Scientist: A proline marks the place where this target's N-terminal tail becomes a helix, and a nanobody is modelled against it. The target is a Cro/Cl family transcriptional regulator.

Target sequence: MPAKERPVETVVRLAGGQAELARRCNTSQPRIWQCVHRNKRVPADLVIPFEKAVDGQVTRHQLRPDLYPEEEPTASR

Starting nanobody: QLQLVESGGGLVQAGGSMRLSCAASRNAFISEMGWHRQAPGKQRELVAKIYRTKGGIADSVKGRFTISRDNTKNTVYLQMNSLKVEDTAVYYCAAFLMSEDEFYWGQGTQVTVSS

This is the structural model for those sequences.
């Protein structure tokens, strides 16, 4: 297993491969291939499907922080 | 390169307890740390994660496992109590680096629960 992964790579691995992720997201395996190898960012319409396909193990905030910024953490006082 | 070093795995009898540790090799901006596990023939599943100071535990281990983090050492701990045979798996430490927007994974540590 690789020691370092981009979030899209993690989603593909956790789903069990590109073909299976495509099936879970109702899209094509070539489109998933493009997300891994060609796209600079996961397409906006695939962000929530990817998160759901892996049961939130990779979140929308991790996939597209520009579209889904995380809130500032609450101070622990 | 950030490296995650897991420790604490091994063999334990059912009903026993075990504590896993995972330390980051250097100080880095890590927003999330956690533990995943993979049993033979099964998909890797999330066990617990902690984002900054707020933790979440998977339903299958809720009430038995606890996650905690030492922010000064970039170390995450998984306390596993009331262990069952079905907890047998390779446990992987994970960390998300916000500065890189990437996951880092440990090599995994085997946990074996005997009946």
């Amino acid at each position: 297993m690789p020691a370092k992964e981009r979030p899209v790579e993690t989603v593909v691995r956790l789903a069990g491969g590109q073909a299976e992720l495509a099936r879970r997201c109702n899209t094509s395996q070539p489109r998933i291939w493009q997300c891994v190898h060609r796209n600079k960012r996961v397409p906006a319409d695939l962000v929530i499907p990817f998160e759901k396909a892996v049961d939130g193990q990779v979140t929308r905030h991790q996939l597209r922080p520009d579209l889904y910024p995380e809130e500032e953490p609450t101070a622990s006082r | 390169q950030l490296q995650l070093v897991e420790s604490g795995g091994g063999l334990v009898q059912a009903g026993g307890s075990m504590r896993l540790s995972c330390a980051a090799s250097r100080n880095a901006f890590i927003s999330e740390m956690g533990w995943h596990r993979q049993a033979p023939g099964k998909q890797r599943e999330l066990v617990a994660k902690i984002y900054r100071t707020k933790g979440g535990i998977a339903d299958s281990v809720k009430g038995r496992f606890t996650i905690s983090r030492d922010n000064t050492k970039n170390t995450v701990y998984l306390q596993m109590n009331s262990l069952k045979v079905e907890d047998t798996a390779v446990y992987y430490c994970a960390a998300f680096l916000m500065s890189e927007d990437e996951f880092y994974w440990g090599q995994g540590t085997q946990v074996t629960v005997s009946s």

Numbering runs sequentially along each chain, without an antibody scheme. How do the two meet?

Colleague: The structures are computed, and every verdict on binding is a prediction drawn from them, not a measurement. The binder's CDR3 loop runs alongside the target's tail, with binder F103 and the nearby framework residue W105 making backbone hydrogen bonds to target E5 and A3. Binder F96 and F103 rest on that proline, P7. Elsewhere, binder E32 hydrogen-bonds to target Q62, framework H36 and L46 meet target Q57, and CDR2 faces the target's C-terminal stretch.

Scientist: If M98F goes into the binder, is the complex more or less stable?

Colleague: Less stable, in the prediction. Binder M98, in CDR3, has no lasting contact with the target, and the phenylalanine variant cannot be placed reliably, so contacts don't explain the loss. The starting sequence remains the working design.

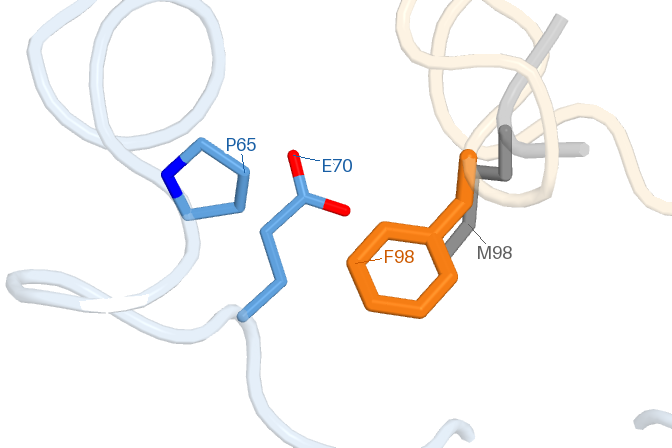
M98F is shown near target P65 and E70, with the old side chain gray, the new one orange and target residues blue. Here and below, any dashes link polar atoms that lie close in one sampled model; the text follows the consensus of the predictions, so the two can differ.

Scientist: Is F96Y+Y104Q worth keeping for binding purposes?

Colleague: No, predicted binding declines. In CDR3, F96 lies against target P7 and Q62, and Y104 against target K4. Adding a hydroxyl to one ring or removing the other ring could disturb that packing, but the new geometry is uncertain and neither substitution is tested alone.

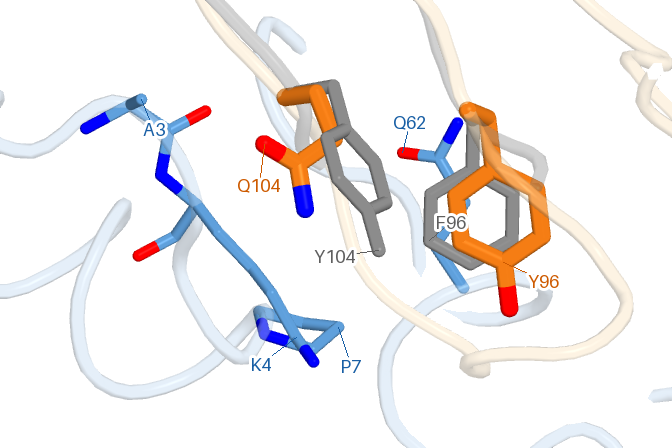
F96Y+Y104Q is overlaid on the earlier pose beside target A3, K4, P7 and Q62.

Scientist: Is binding diminished in the K54R variant?

Colleague: No, it is predicted to be about the same. This CDR2 lysine has no regular partner on the target, and arginine keeps its positive charge without yielding a dependable pose. The working design retains K54.

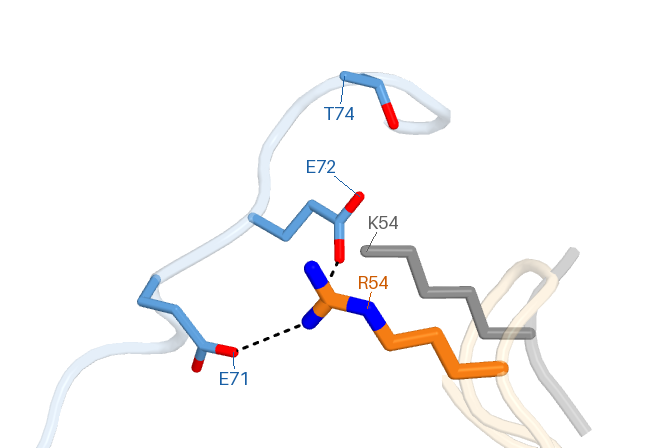
K54R appears with target E71, E72 and T74.

Scientist: Does F29A make the complex more or less stable?

Colleague: Less stable, as modelled. Binder F29, in CDR1, makes no consistent target contact, and the alanine variant's placement is unclear. The ring might support the loop's own shape, but the interface offers no explanation.

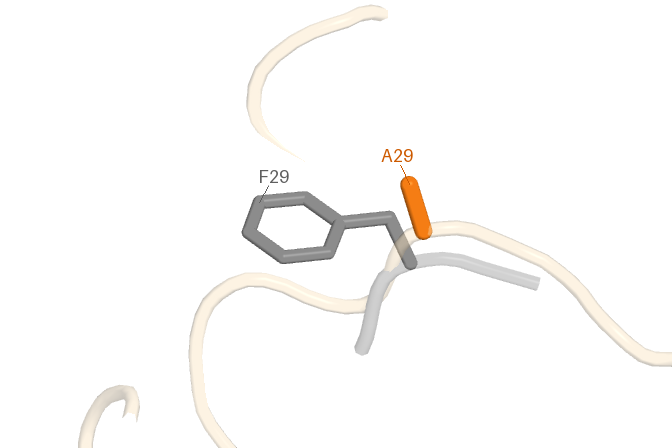
F29A is shown with no target residue close enough to draw.

Scientist: Would R52Y be worth adopting?

Colleague: No, binding is expected to decline. Binder R52, in CDR2, leans on target P73. Aromatic rings often stack well on proline, but no reliable arrangement emerges for this tyrosine. Arginine's charge may suit the acidic stretch just before P73.

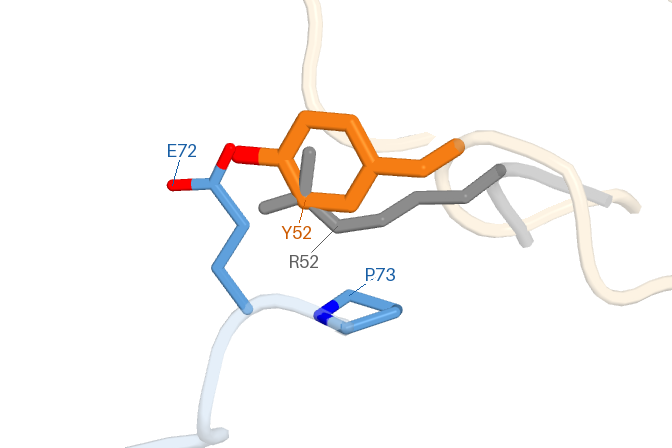
R52Y is shown beside target E72 and P73.

Scientist: Does Y51D diminish binding?

Colleague: Yes, the prediction is weaker binding. Binder Y51, also in CDR2, rests against target E70. Where the aspartate would sit is uncertain, but it removes the ring and could bring a negative charge close to another.

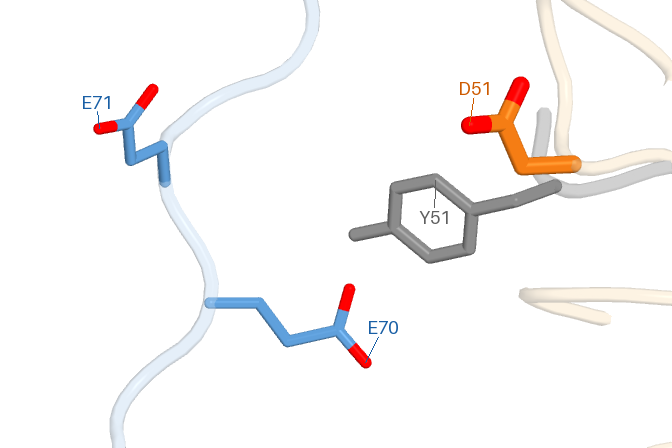
Y51D is laid onto the earlier pose near target E70 and E71.

Scientist: With R52L+K54F, is the complex more or less stable?

Colleague: It is computed to be less stable. This step replaces the arginine that touches target P73 and takes two positive charges out of CDR2. Hydrophobic side chains may be a poor match for the neighbouring target glutamates, though there is no trustworthy pose to confirm it.

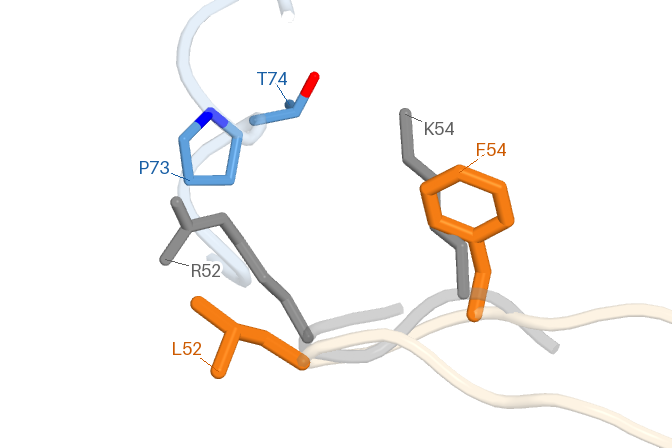
R52L+K54F is superimposed on the earlier pose with target P73 and T74.

Scientist: Does K49H+R52Y earn a place in the binder?

Colleague: No, predicted binding falls. Binder K49, in CDR2, only grazes target G56 and T59, and the variant's contacts are unresolved. R52Y is already unfavourable alone, so this step says little about histidine itself.

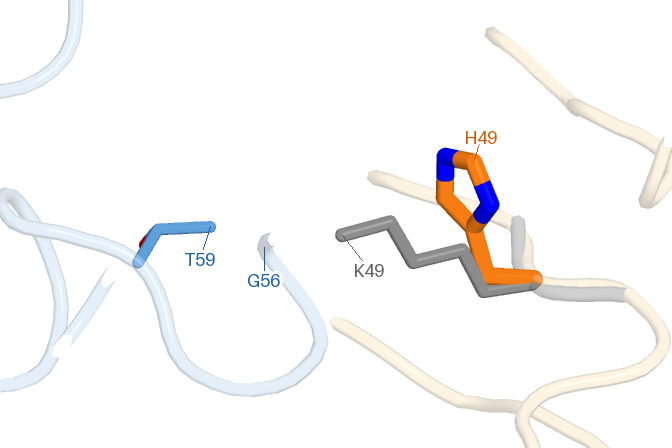
The K49H substitution is laid onto the earlier pose near target G56 and T59.

Scientist: Is binding weakened by Y51F+K54F?

Colleague: Yes, according to the prediction. Binder position 51 keeps the ring that meets target E70 but loses its hydroxyl, while position 54 loses its charge. Either could matter beside an acidic surface, and the uncertain pose cannot separate them.

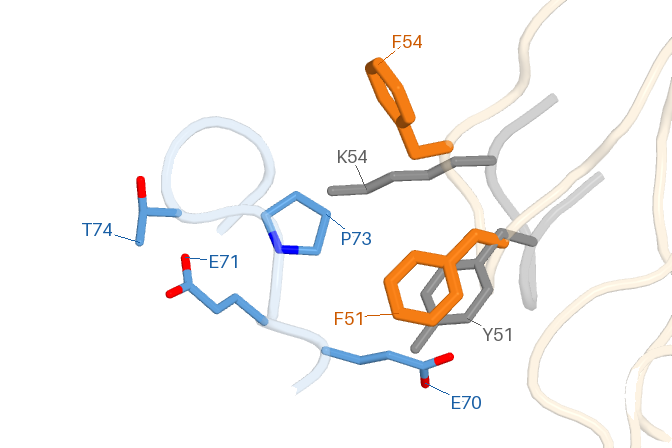
Y51F+K54F appears with target E70, E71, P73 and T74.

Scientist: What does F103D do to the stability of the complex?

Colleague: It lowers the predicted stability. Besides pairing its backbone with target E5, binder F103 nestles among target P7, T10, V58 and Q62. Aspartate has no well-defined placement here. It probably leaves that space underfilled, and burying a charge in largely nonpolar surroundings is costly.

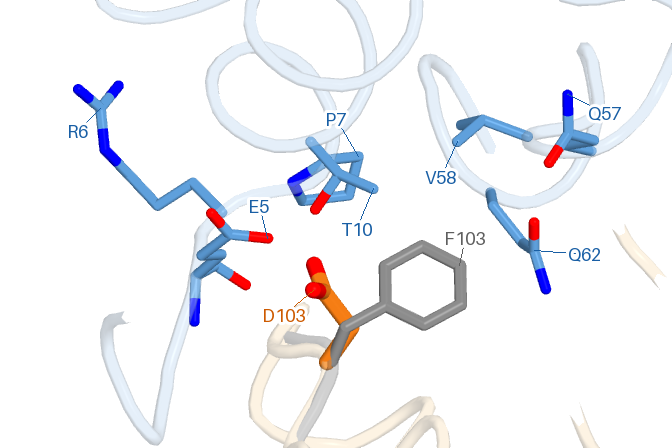
F103D is overlaid on the earlier pose among target E5, R6, P7, T10, Q57, V58 and Q62.

Scientist: And is F103W worth keeping?

Colleague: No, modelled binding declines. Tryptophan is aromatic but bulkier, and its fit is also uncertain. Taken with the aspartate result, this suggests that the patch around target P7 and V58 selects for size and shape as well as hydrophobicity.

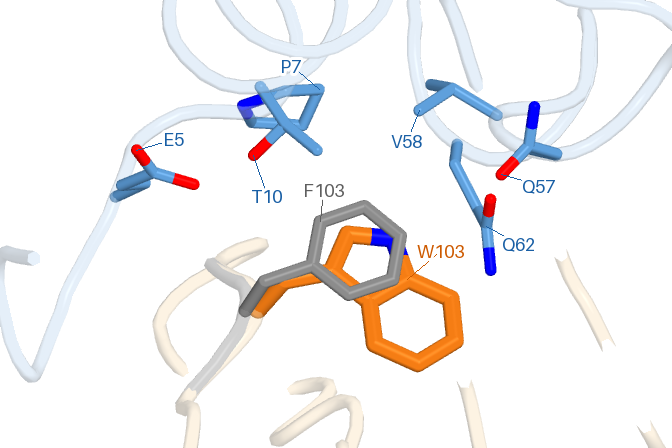
F103W is overlaid on the earlier pose among target E5, P7, T10, Q57, V58 and Q62.

Scientist: Is binding diminished with E102D?

Colleague: Yes, it is predicted to weaken. Binder E102, in CDR3, lies along target K4, E5 and R6 and forms a salt bridge with K4. Aspartate keeps the charge but is one carbon shorter, so it may lose reach or packing, although its contacts cannot be assigned. The working design is still the starting sequence.

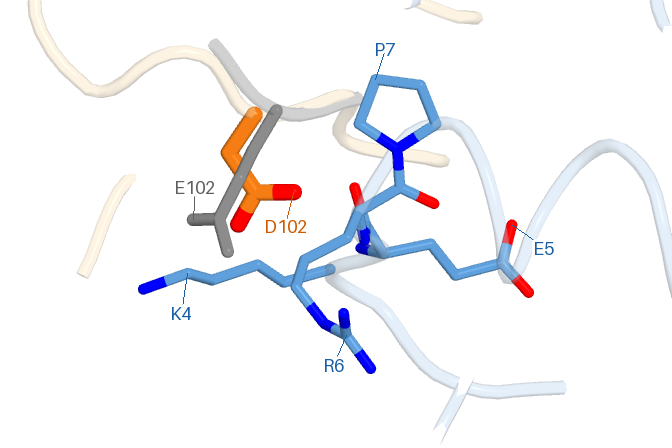
E102D is set onto the earlier pose beside target K4, E5, R6 and P7.

Scientist: If D101S+E102L goes in, is the complex more or less stable?

Colleague: Far more stable, in the prediction, and this becomes the working design. Binder L102 gives up the salt bridge and the contact with target K4 but still lies against E5 and R6. Binder D101 only brushes target P7 and P65, and serine is similarly light on E5, R6 and P7. Shedding two negative charges may help CDR3 settle against the tail, since charged groups are costly to pull from water. This step alone cannot divide the credit.

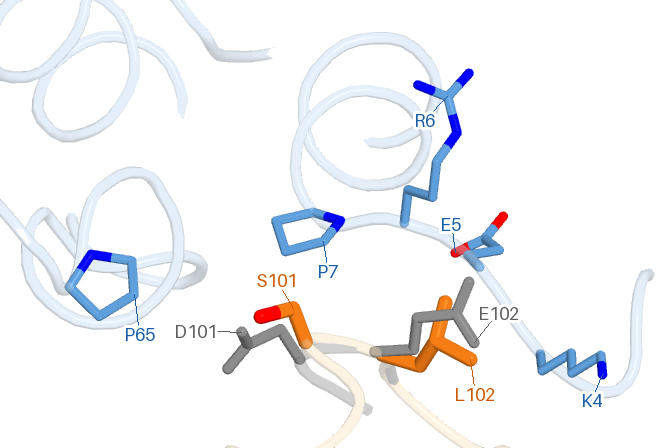
D101S+E102L is shown with target K4, E5, R6, P7 and P65.

Scientist: Is S31N worth adding to that?

Colleague: Yes, predicted binding improves, and N31 joins the working design. This CDR1 position only skims target E70, as either serine or asparagine. Binder W105 gains packing against target A3 elsewhere, which could reflect a small shift in the pose, but the local contacts don't explain the gain.

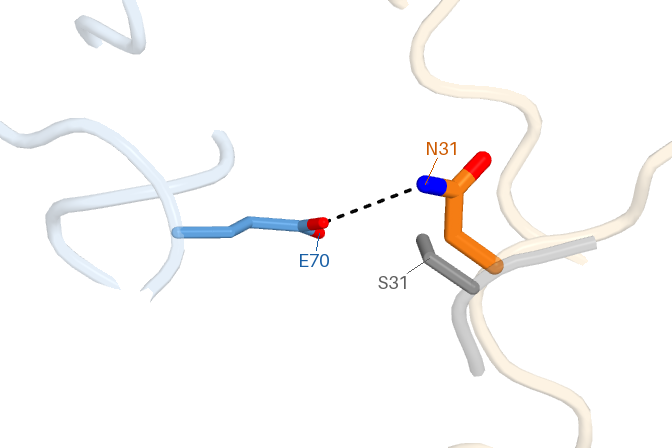
S31N appears near target E70.

Scientist: Does K49E diminish binding?

Colleague: Yes, the predicted loss is large, so lysine stays. In the working design, binder K49 now hydrogen-bonds to the backbone of target G56. Glutamate cannot donate a hydrogen bond to a backbone carbonyl, and it reverses the charge. That is a plausible cause, though the variant has no reliable pose.

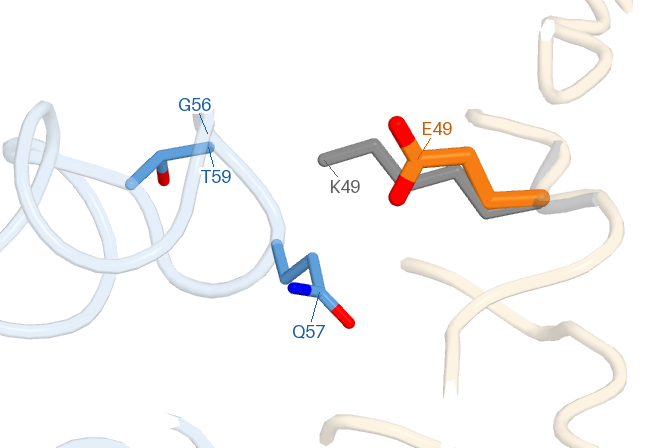
K49E is laid onto the earlier pose near target G56, Q57 and T59.

Scientist: Would Y51R leave the complex more or less stable?

Colleague: More stable, as computed, and it is carried forward. By this stage binder Y51 both rests on target E70 and hydrogen-bonds to it, and arginine replaces those contacts with a salt bridge. Charge complementarity is the likely reason, and it fits the earlier loss with aspartate. Phenylalanine, tried only in a pair, offers E70 no polar partner at all.

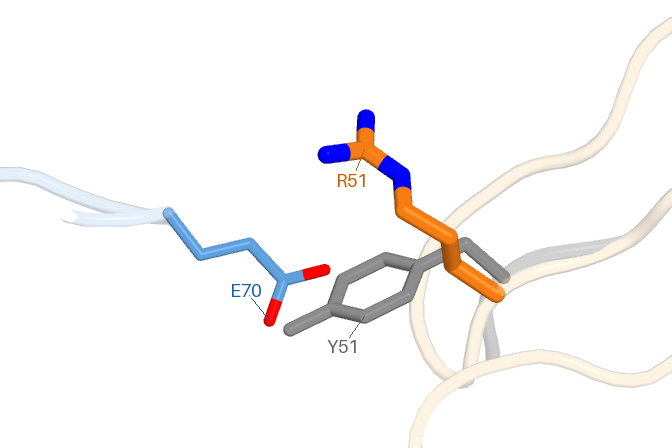
Y51R is shown beside target E70.

Scientist: If S101D is adopted, is it worth keeping?

Colleague: No, predicted binding drops sharply, and S101 stays. The restored aspartate presses against target P7, whereas serine only brushes E5, R6 and P7. More contact is not always helpful, and a carboxylate against a nonpolar ring may lose water without gaining a partner. Because L102 is unchanged, this step shows that serine matters in its own right here, though it leaves leucine's share unsettled.

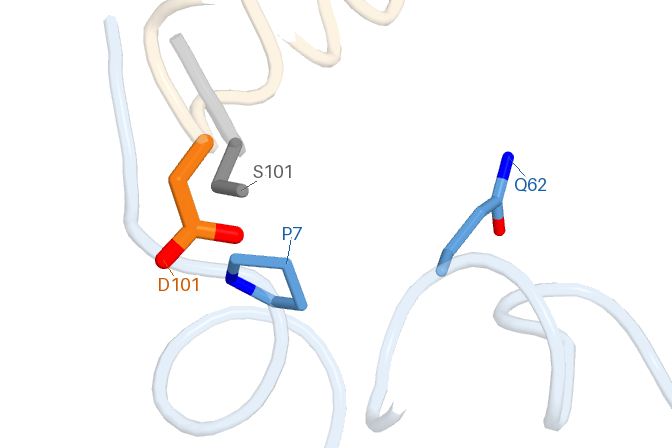
S101D appears with target P7 and Q62.

Scientist: Which design comes out best overall?

Colleague: The one carrying S31N+Y51R+D101S+E102L. It is predicted to bind far better than the start, and its interface is modelled with confidence.

Final sequence: QLQLVESGGGLVQAGGSMRLSCAASRNAFINEMGWHRQAPGKQRELVAKIRRTKGGIADSVKGRFTISRDNTKNTVYLQMNSLKVEDTAVYYCAAFLMSESLFYWGQGTQVTVSS

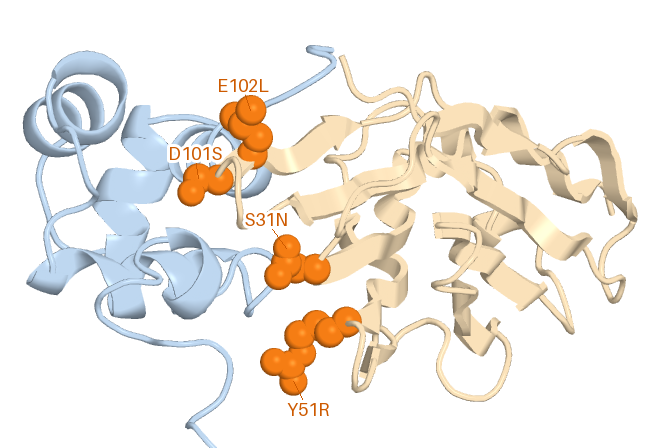
The whole final complex is shown with the target pale blue, the binder pale orange and the side chains that differ from the start as orange spheres.

Scientist: So what does this target want from a binder?

Colleague: The predictions favour a binder that pairs its backbone with the target's N-terminal tail through F103 and W105, with phenylalanine at 103 filling the patch formed by target P7, T10, V58 and Q62. Binder F96 and Y104 add aromatic packing, though they are only tested together. Beside them, the preferred combination is a small, neutral serine at 101 and leucine at 102, against target R6.

In CDR2 they favour positive side chains: K49 to hydrogen-bond with the target's G56 backbone, R51 to pair with target E70, and arginine left at 52. In CDR1, asparagine at 31 and phenylalanine at 29 are preferred for reasons the contacts don't reveal. Binder E32 and L46 keep their hydrogen bonds to target Q62 and Q57, but no step probes them.

The predictions argue against acidic residues at binder positions 49, 51, 101 and 103, aspartate at 102, a bulkier ring at 103, phenylalanine at 98, and trading CDR2's positive charges for hydrophobic side chains.